# Designing an antibody against a loop-rich face of an EVE domain protein

A protein surface that mixes charged and greasy side chains is awkward to cover. Burying a hydrophobic group pays, but burying the charge beside it costs energy unless a partner replaces the lost water. This site, on an EVE domain-containing protein from Cyanobacteriota, poses that problem: its loops interleave aspartates and basic residues with proline, leucine and aromatic rings.

The target sequence is: MAYWLLKSEPHVYSYADLERDRQTIWDGVNNNLALKYIRTMQPKDLALIYHTGDERRAIGIAEVISLPYVDPKLDDPKRAVVDVKAVRSLPQPVTLAQIKQDPDFEGFDLIRISRLSVVPVSEVHWQKILKLAEL

The starting antibody Fv is: VH: EVQLVESGGGLVQPGGSLRLSCATSGYFSSYGVTHWVRQAPGKGLEWVASIQDDDGKTNYNQRFKGRFTISLDKSKRTAYLQMNSLRAEDTAVYYCASVGLMGKTYWGQGTLVTVSS VL: DIQMTQSPSSLSASVGDRVTITCRASQSLSNEYLIFLHWYQQKPGKAPKVLISYASRLRSGVPSRFSGSGSGTDFTLTISSLQPEDFATYYCQHSYIYPYTFGQGTKVEIK

Computed backbone of the complex, before any changes:
């Protein structure tokens, strides 16, 4: 089981939208490193859904429910996607500011690679984020 | 909210040319695919062509034998269908449709093309 | 090209009836992961609307009385309890390989 963080603009697709839909294809990724990460995902992996823009916070948990596959809408074999489902919202959202000020997150790619939209999360960082969210 | 609006339909003589436009308003990303689909009066739906919004890769229904060309102007958020050597059987309502993020699909209202003497 | 054949071409039914429309493709629409079959509703004078994607995935905002099933070459759209607003023509469409094709349509009339 691996842990991830998936970025989305809330005005485009929010965690509330995912809760309404129950599940969705997670598409739109075009960065090579992010696509490489998507290709390593497996069913039952967990992901934080992170709202970008003005919010800059993790807001909820999703579960990967498919193997990686090629985006069926595009004629481009490099565009990998997975399906995800809503699991639960976080009792307390966890902001980028909280993560940046905590030295336990040193080396976390959310901080180091600000433009990366699919971020691997170590088990240690995952558990720390859950504690900040009061889980 | 995303809206698609077709324009450029009208009456044209056989052998003539016409360019249809599909303007997108509301949120726009460079992800997605734009399609043209037509429907002759009283008939079913027929797929015409597609273009990928990011790299401009196109696909065509070969039934039209290269008479139709799809294109995209990203700066205007507008897709086009150039139709040449028009025939009476090309008379139809022409729809544009967009398939975007999370598989969301949008359709325009359609524009009527009539090919008649 | 893949031929898409719908049955019936038209039907007339009462509010509350269960309605079943079938679609047959001339070849399988599946890869190892997805079934490239979609269902559209079109009301007179309006653009088509996607009801179901990938054989069974109900689109957001579509009433739960609509469902899709099938695999390989044989597919079914079901309306569990027909409503007055369901008067429309229904199309299946594949996106397996270019060119994409539609079935000929099934007109549903409310008695």
């Amino acid at each position: 089981m691996a842990y991830w963080l998936l970025k989305s603009e809330p005005h485009v697709y929010s965690y509330a939208d995912l809760e309404r839909d129950r599940q969705t294809i997670w598409d739109g990724v075009n960065n090579n490193l992010a696509l490489k990460y998507i290709r390593t995902m497996q069913p039952k992996d967990l992901a934080l859904i992170y709202h970008t823009g003005d919010e800059r916070r993790a807001i909820g948990i999703a579960e990967v429910i498919s193997l990686p596959y090629v985006d069926p809408k595009l004629d481009d074999p490099k565009r990998a996607v997975v399906d995800v489902k809503a699991v639960r919202s976080l009792p307390q959202p966890v902001t980028l500011a909280q993560i940046k000020q905590d030295p336990d997150f040193e080396g976390f790619d959310l901080i180091r690679i600000s433009r990366l939209s699919v971020v691997p999360v170590s088990e240690v960082h995952w558990q720390k984020i859950l504690k900040l969210a009061e889980l | 909210e995303v809206q698609l609006v077709e324009s450029g339909g009208g009456l044209v003589q056989p052998g003539g040319s016409l360019r249809l436009s599909c303007a997108t308003s509301g949120y726009f990303s460079s992800y997605g695919v734009t399609h043209w689909v037509r429907q002759a009066p009283g008939k079913g739906l027929e797929w015409v062509a597609s273009i990928q919004d990011d790299d401009g890769k196109t696909n065509y229904n070969q039934r039209f034998k290269g008479r139709f060309t799809i294109s995209l102007d990203k700066s205007k958020r507008t897709a086009y269908l150039q139709m040449n050597s028009l025939r009476a059987e090309d008379t139809a309502v022409y729809y544009c449709a967009s398939v975007g993020l999370m598989g969301k699909t949008y359709w325009g209202q359609g524009t009527l093309v009539t090919v008649s003497s | 090209d893949i031929q898409m054949t719908q049955s019936p071409s038209s039907l007339s039914a009462s509010v509350g009836d269960r309605v079943t429309i079938t679609c047959r493709a001339s070849q399988s629409l599946s890869n190892e992961y997805l079934i490239f079959l979609h269902w559209y509703q079109q009301k007179p004078g309006k653009a088509p609307k996607v009801l179901i994607s990938y054989a069974s995935r109900l689109r957001s905002g579509v009433p739960s009385r609509f469902s899709g099933s099938g695999s390989g070459t044989d597919f079914t759209l079901t309306i569990s309890s027909l409503q007055p607003e369901d008067f429309a023509t229904y199309y299946c469409q594949h996106s397996y390989i270019y060119p994409y094709t539609f079935g000929q349509g099934t007109k549903v009339e409310i008695k």

All structures and outcomes here come from computer prediction, with nothing measured at the bench. Numbering runs sequentially along each chain, not by an antibody scheme, and antibody residues are labelled heavy or light. Each variant is compared with the template, the best design up to that point.

## Around target P72 and K73

Light L34F/F36Y has a strongly negative predicted effect. In the template, light L34 rests on target Y69 and P72, and light F36 also lies against P72. The variant cannot be docked with confidence. A bulkier ring or an added hydroxyl may disturb this nonpolar fit, but either mutation could be responsible.

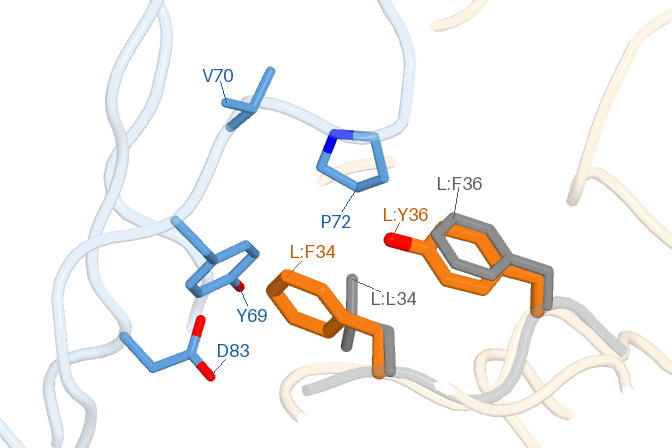
Light L34F/F36Y laid onto the template's pose near target Y69, V70, P72 and D83, with old side chains gray, new ones orange and target residues blue. The close-ups each come from a single predicted structure, whose polar contacts are dashed; only those that persist from model to model count as bonds in the text.

With heavy Y31V and light L34I, the modelled interaction gets much weaker, and no reliable complex emerges. Heavy Y31 ordinarily hydrogen-bonds to target D27, D71 and K73 while packing against these residues, G28 and L74. Valine has neither its reach nor its hydroxyl. Isoleucine also reshapes the light-chain contact with target Y69 and P72, so the blame cannot be divided.

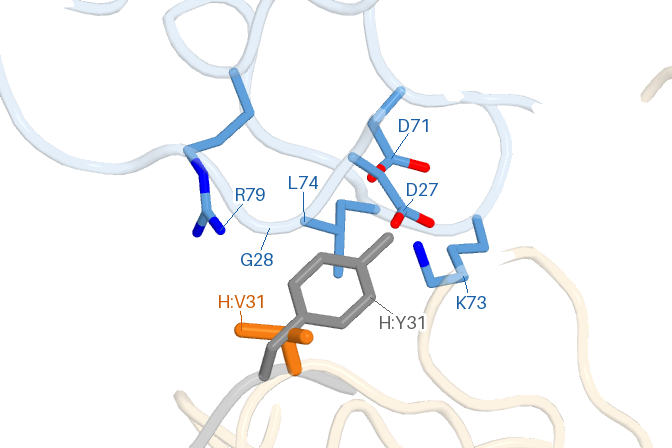
Heavy Y31V with target D27, G28, D71, K73, L74 and R79.

The predicted effect of heavy G32P/V99F is also sharply negative. Heavy G32 only grazes target L74, while heavy V99 sits against K73. Proline restricts the backbone and phenylalanine needs more room than valine, but the variant's placement is too uncertain to show whether either is the problem.

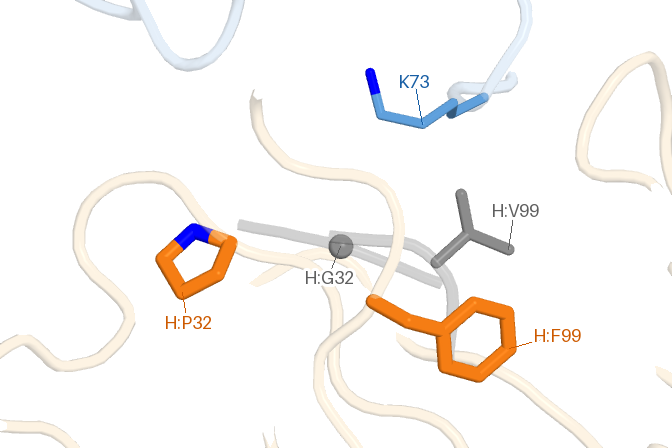
Heavy V99F and G32P with target K73.

Heavy Y31S, on its own, weakens the modelled interaction. Serine finds a hydrogen bond to target R79, and heavy V33 now packs on K73, but the tyrosine's broad contact across two target loops is gone. A hydroxyl alone apparently cannot stand in for one carried on a ring.

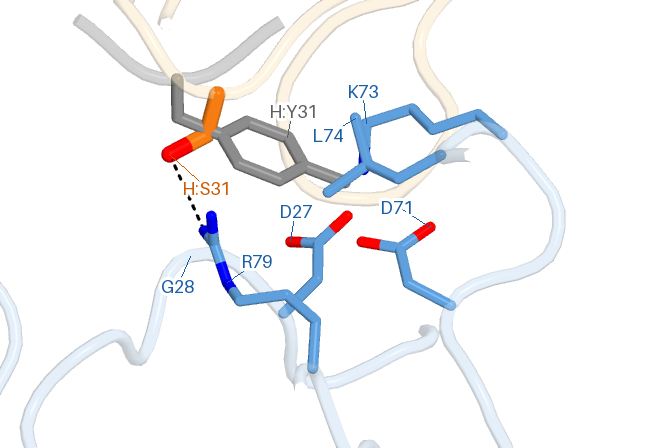
Heavy Y31S with target D27, G28, D71, K73, L74 and R79.

For light Y54M, the predicted effect is large and negative. The tyrosine packs against target P72, whereas the methionine variant has no dependable binding mode. Aromatic faces stack well on proline rings, and a flexible thioether is probably a poor substitute.

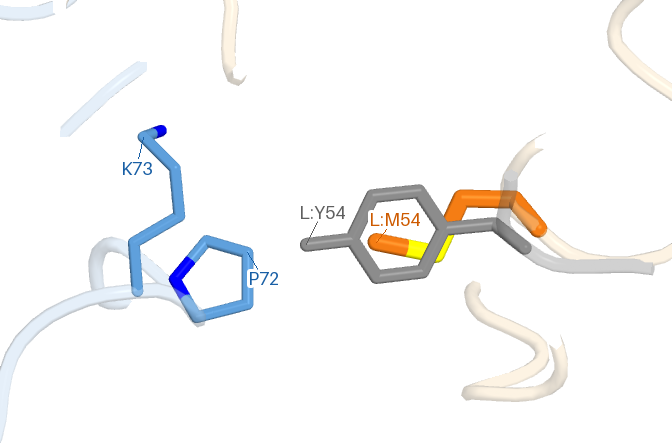
Light Y54M laid onto the template's pose beside target P72 and K73.

## The charged edges of the site

Light R57N makes the modelled interaction weaker. The arginine forms a salt bridge with target D83, while the shorter, neutral asparagine holds no lasting contact. The hydrogen bond from light S60 to target D21 disappears too, suggesting that the salt bridge helps seat this part of the light chain.

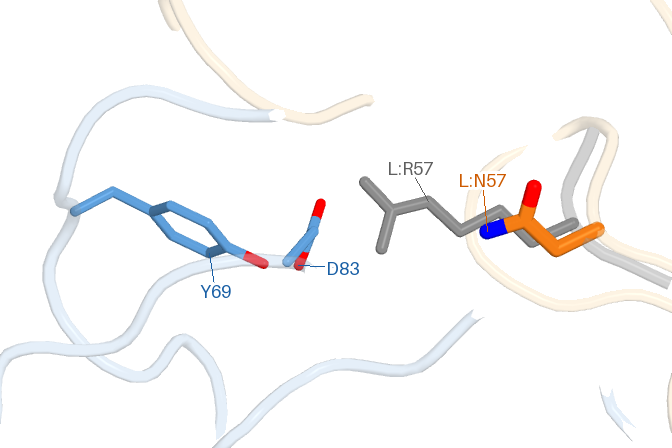
Light R57N with target Y69 and D83.

With heavy Q52I/K104R, the modelled interaction gets stronger. Heavy I52 keeps the packing on target L74 and D75, though it gives up glutamine's hydrogen bond to the D75 backbone. Heavy R104, like the lysine before it, packs on target Y13 and sits near the like charge of R20, but adds a salt bridge to D17 and a hydrogen bond to the V12 backbone. Heavy V33 also gains contact with target K73.

Arginine's broad guanidinium group can serve several acceptors at once, a plausible source of the gain, although neither mutation is tested alone. Both enter the template.

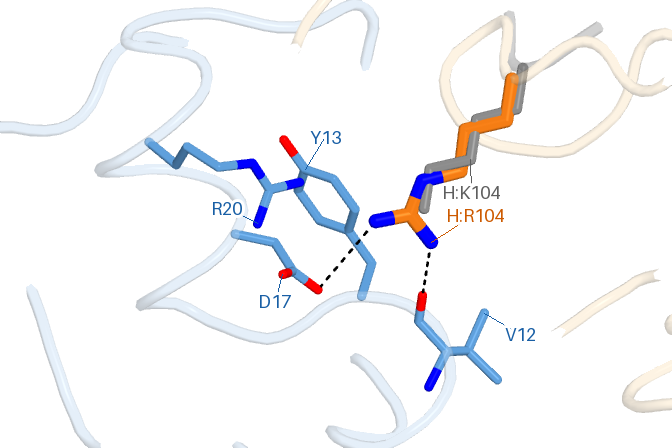
Heavy K104R with target V12, Y13, D17 and R20.

## Heavy CDR-H3 and the surrounding aromatic contacts

Heavy G103N has a positive predicted effect and is carried forward. Glycine only brushes target I25 and D27, whereas asparagine packs on I25 and hydrogen-bonds to K73. Heavy Y31 also picks up contact with target R79. A small amide seems suited to this gap, filling space while giving the lysine a polar partner.

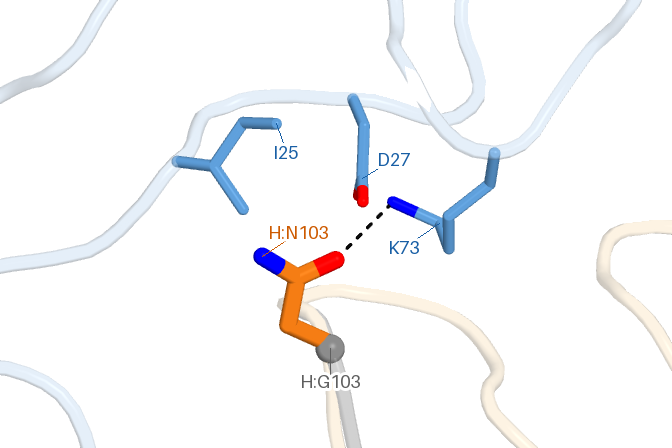
Heavy G103N with target I25, D27 and K73.

Combining heavy Y31G with light Y33L weakens the modelled interaction. Light L33 still packs on target Y69, as the tyrosine did. Heavy G31, however, loses the hydrogen bond to target D71 and the packing on D27 and G28, and scarcely reaches K73, L74 or R79. Given the serine result, the missing heavy-chain ring is the likelier cause.

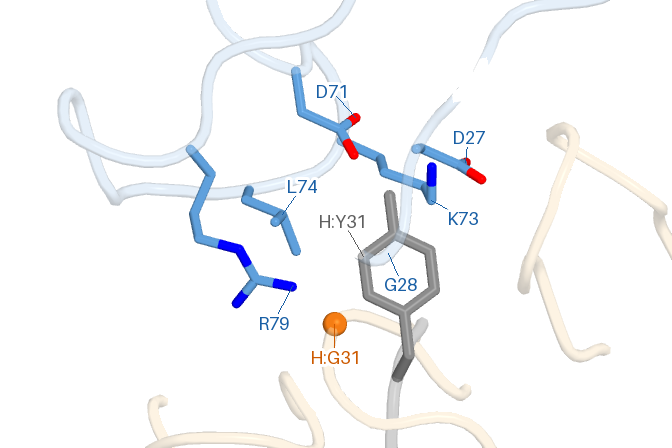
Heavy Y31G with target D27, G28, D71, K73, L74 and R79.

Heavy M102I/R104Q is strongly negative in the prediction. In the template, heavy M102 lies against target Y13 and W26, its backbone hydrogen-bonding to D27. Branched isoleucine may fit those rings less well, and glutamine cannot keep the salt bridge from heavy R104 to target D17. No trustworthy complex is predicted, and the two effects cannot be separated.

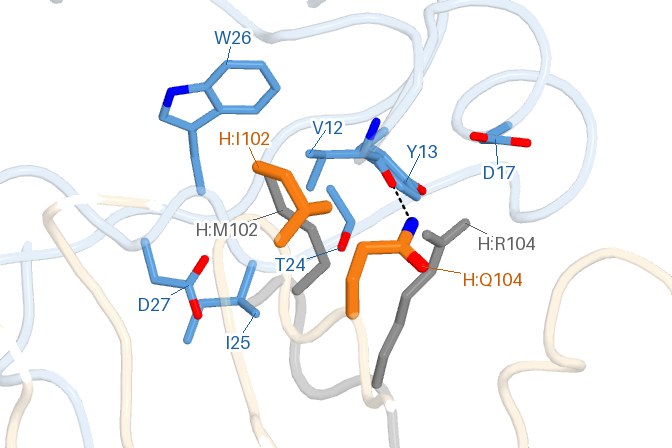
Heavy M102I/R104Q with target V12, Y13, D17, T24, I25, W26 and D27.

The modelled interaction gets far weaker with light F36A/Y54P, again without a credible docking position. Both original rings pack on target P72. Alanine and proline offer much less surface, and proline may also distort light CDR-L2. The result fits the idea that P72 needs aromatic cover.

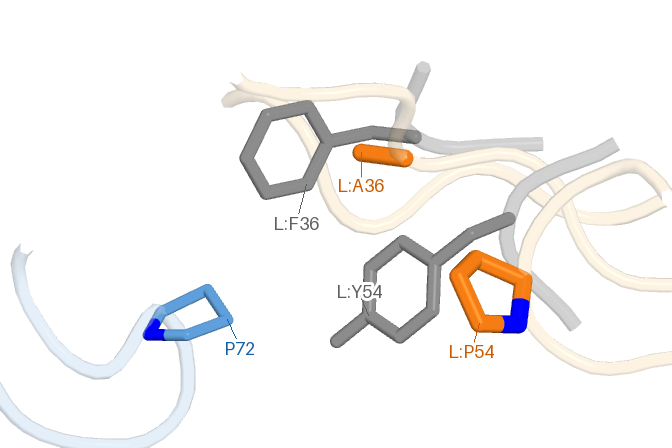
Light Y54P and F36A laid onto the template's pose at target P72.

## The heavy-chain loops and the target's aspartates

Heavy S30D/G100M strengthens the modelled interaction, and both mutations join the template. Their own contacts do not explain why. Neither serine nor aspartate at heavy 30 steadily touches the target, and heavy M100 only skims target D27, where glycine skimmed D27 and K73.

Elsewhere, heavy N59 and light Y98 gain hydrogen bonds to target D75, and heavy N103 packs on K73, while heavy Y31 loses contact with R79. The mutations may act indirectly, by adjusting how the loops sit.

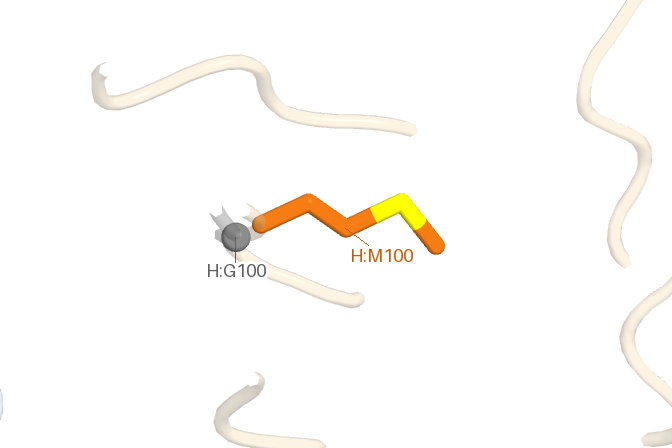
Heavy G100M, with no target residue close enough to be drawn.

Heavy R104F with light R57Q has a large negative predicted effect. The salt bridges to target D17 and D83 both vanish, neither new side chain keeps a stable contact, and the antibody docks differently. The two arginines may help fix its orientation.

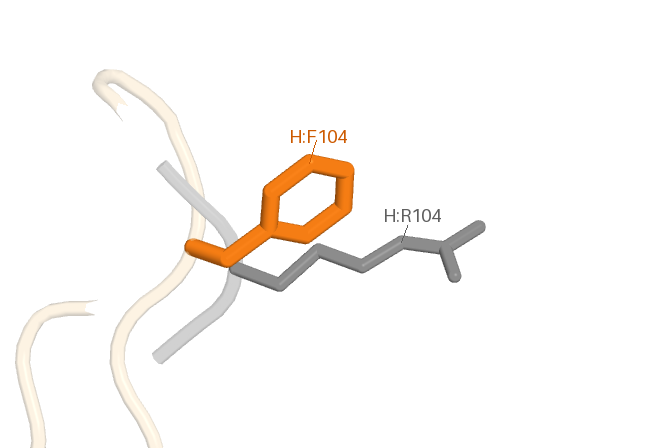
Heavy R104F, with the template laid onto the variant's pose and no target residue close enough to be drawn.

Under heavy K57Y, the modelled interaction becomes much weaker. The lysine packs on target D75 and forms a salt bridge with it, while tyrosine lies against T40, outside the original site. Heavy N59 loses its hydrogen bond to target D75, and heavy L101 and N103 lose their packing on D27 and K73. Removing the charge appears to unseat the wider interface.

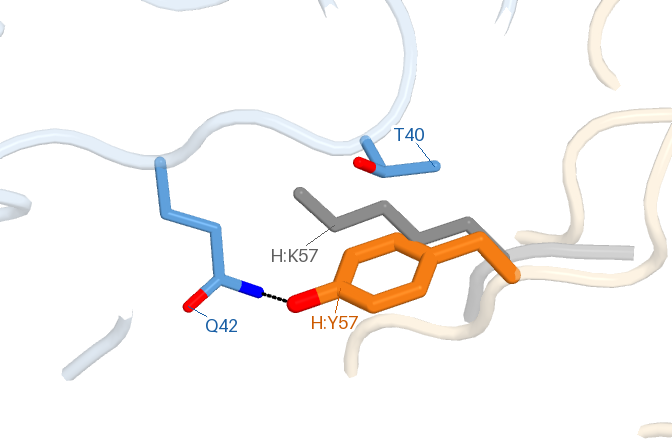
Heavy K57Y near target T40 and Q42, with the template laid onto the variant's pose.

## What this target wants from a binder

The best design carries heavy S30D/Q52I/G100M/G103N/K104R and an unchanged light chain. Its interface is predicted with confidence, and its modelled interaction is far stronger than that of the starting antibody.

Its sequence is: VH: EVQLVESGGGLVQPGGSLRLSCATSGYFSDYGVTHWVRQAPGKGLEWVASIIDDDGKTNYNQRFKGRFTISLDKSKRTAYLQMNSLRAEDTAVYYCASVMLMNRTYWGQGTLVTVSS VL: DIQMTQSPSSLSASVGDRVTITCRASQSLSNEYLIFLHWYQQKPGKAPKVLISYASRLRSGVPSRFSGSGSGTDFTLTISSLQPEDFATYYCQHSYIYPYTFGQGTKVEIK

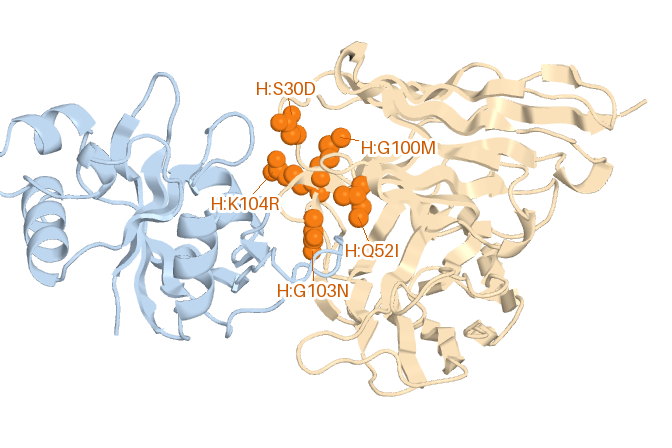
The final complex, with the target pale blue, the antibody pale orange and side chains that differ from the start as orange spheres.

The predictions favor close packing on the target loop from Y69 to D75. Heavy Y31 supplies both a ring and a hydroxyl near D71 and K73, and a small amide at heavy 103 bridges I25 and K73. Light Y54 provides an aromatic face for P72, joined by light L34 and F36. Those last two, like heavy V99 on target K73 and heavy M102 on Y13 and W26, look worth keeping, though they are changed only alongside other mutations.

Around this packing, the predictions favor long, positive side chains facing aspartates: heavy R104 for target D17, heavy K57 for D75 and light R57 for D83. They argue against neutralizing those charges, shrinking heavy Y31 or stripping the aromatic cover from target P72.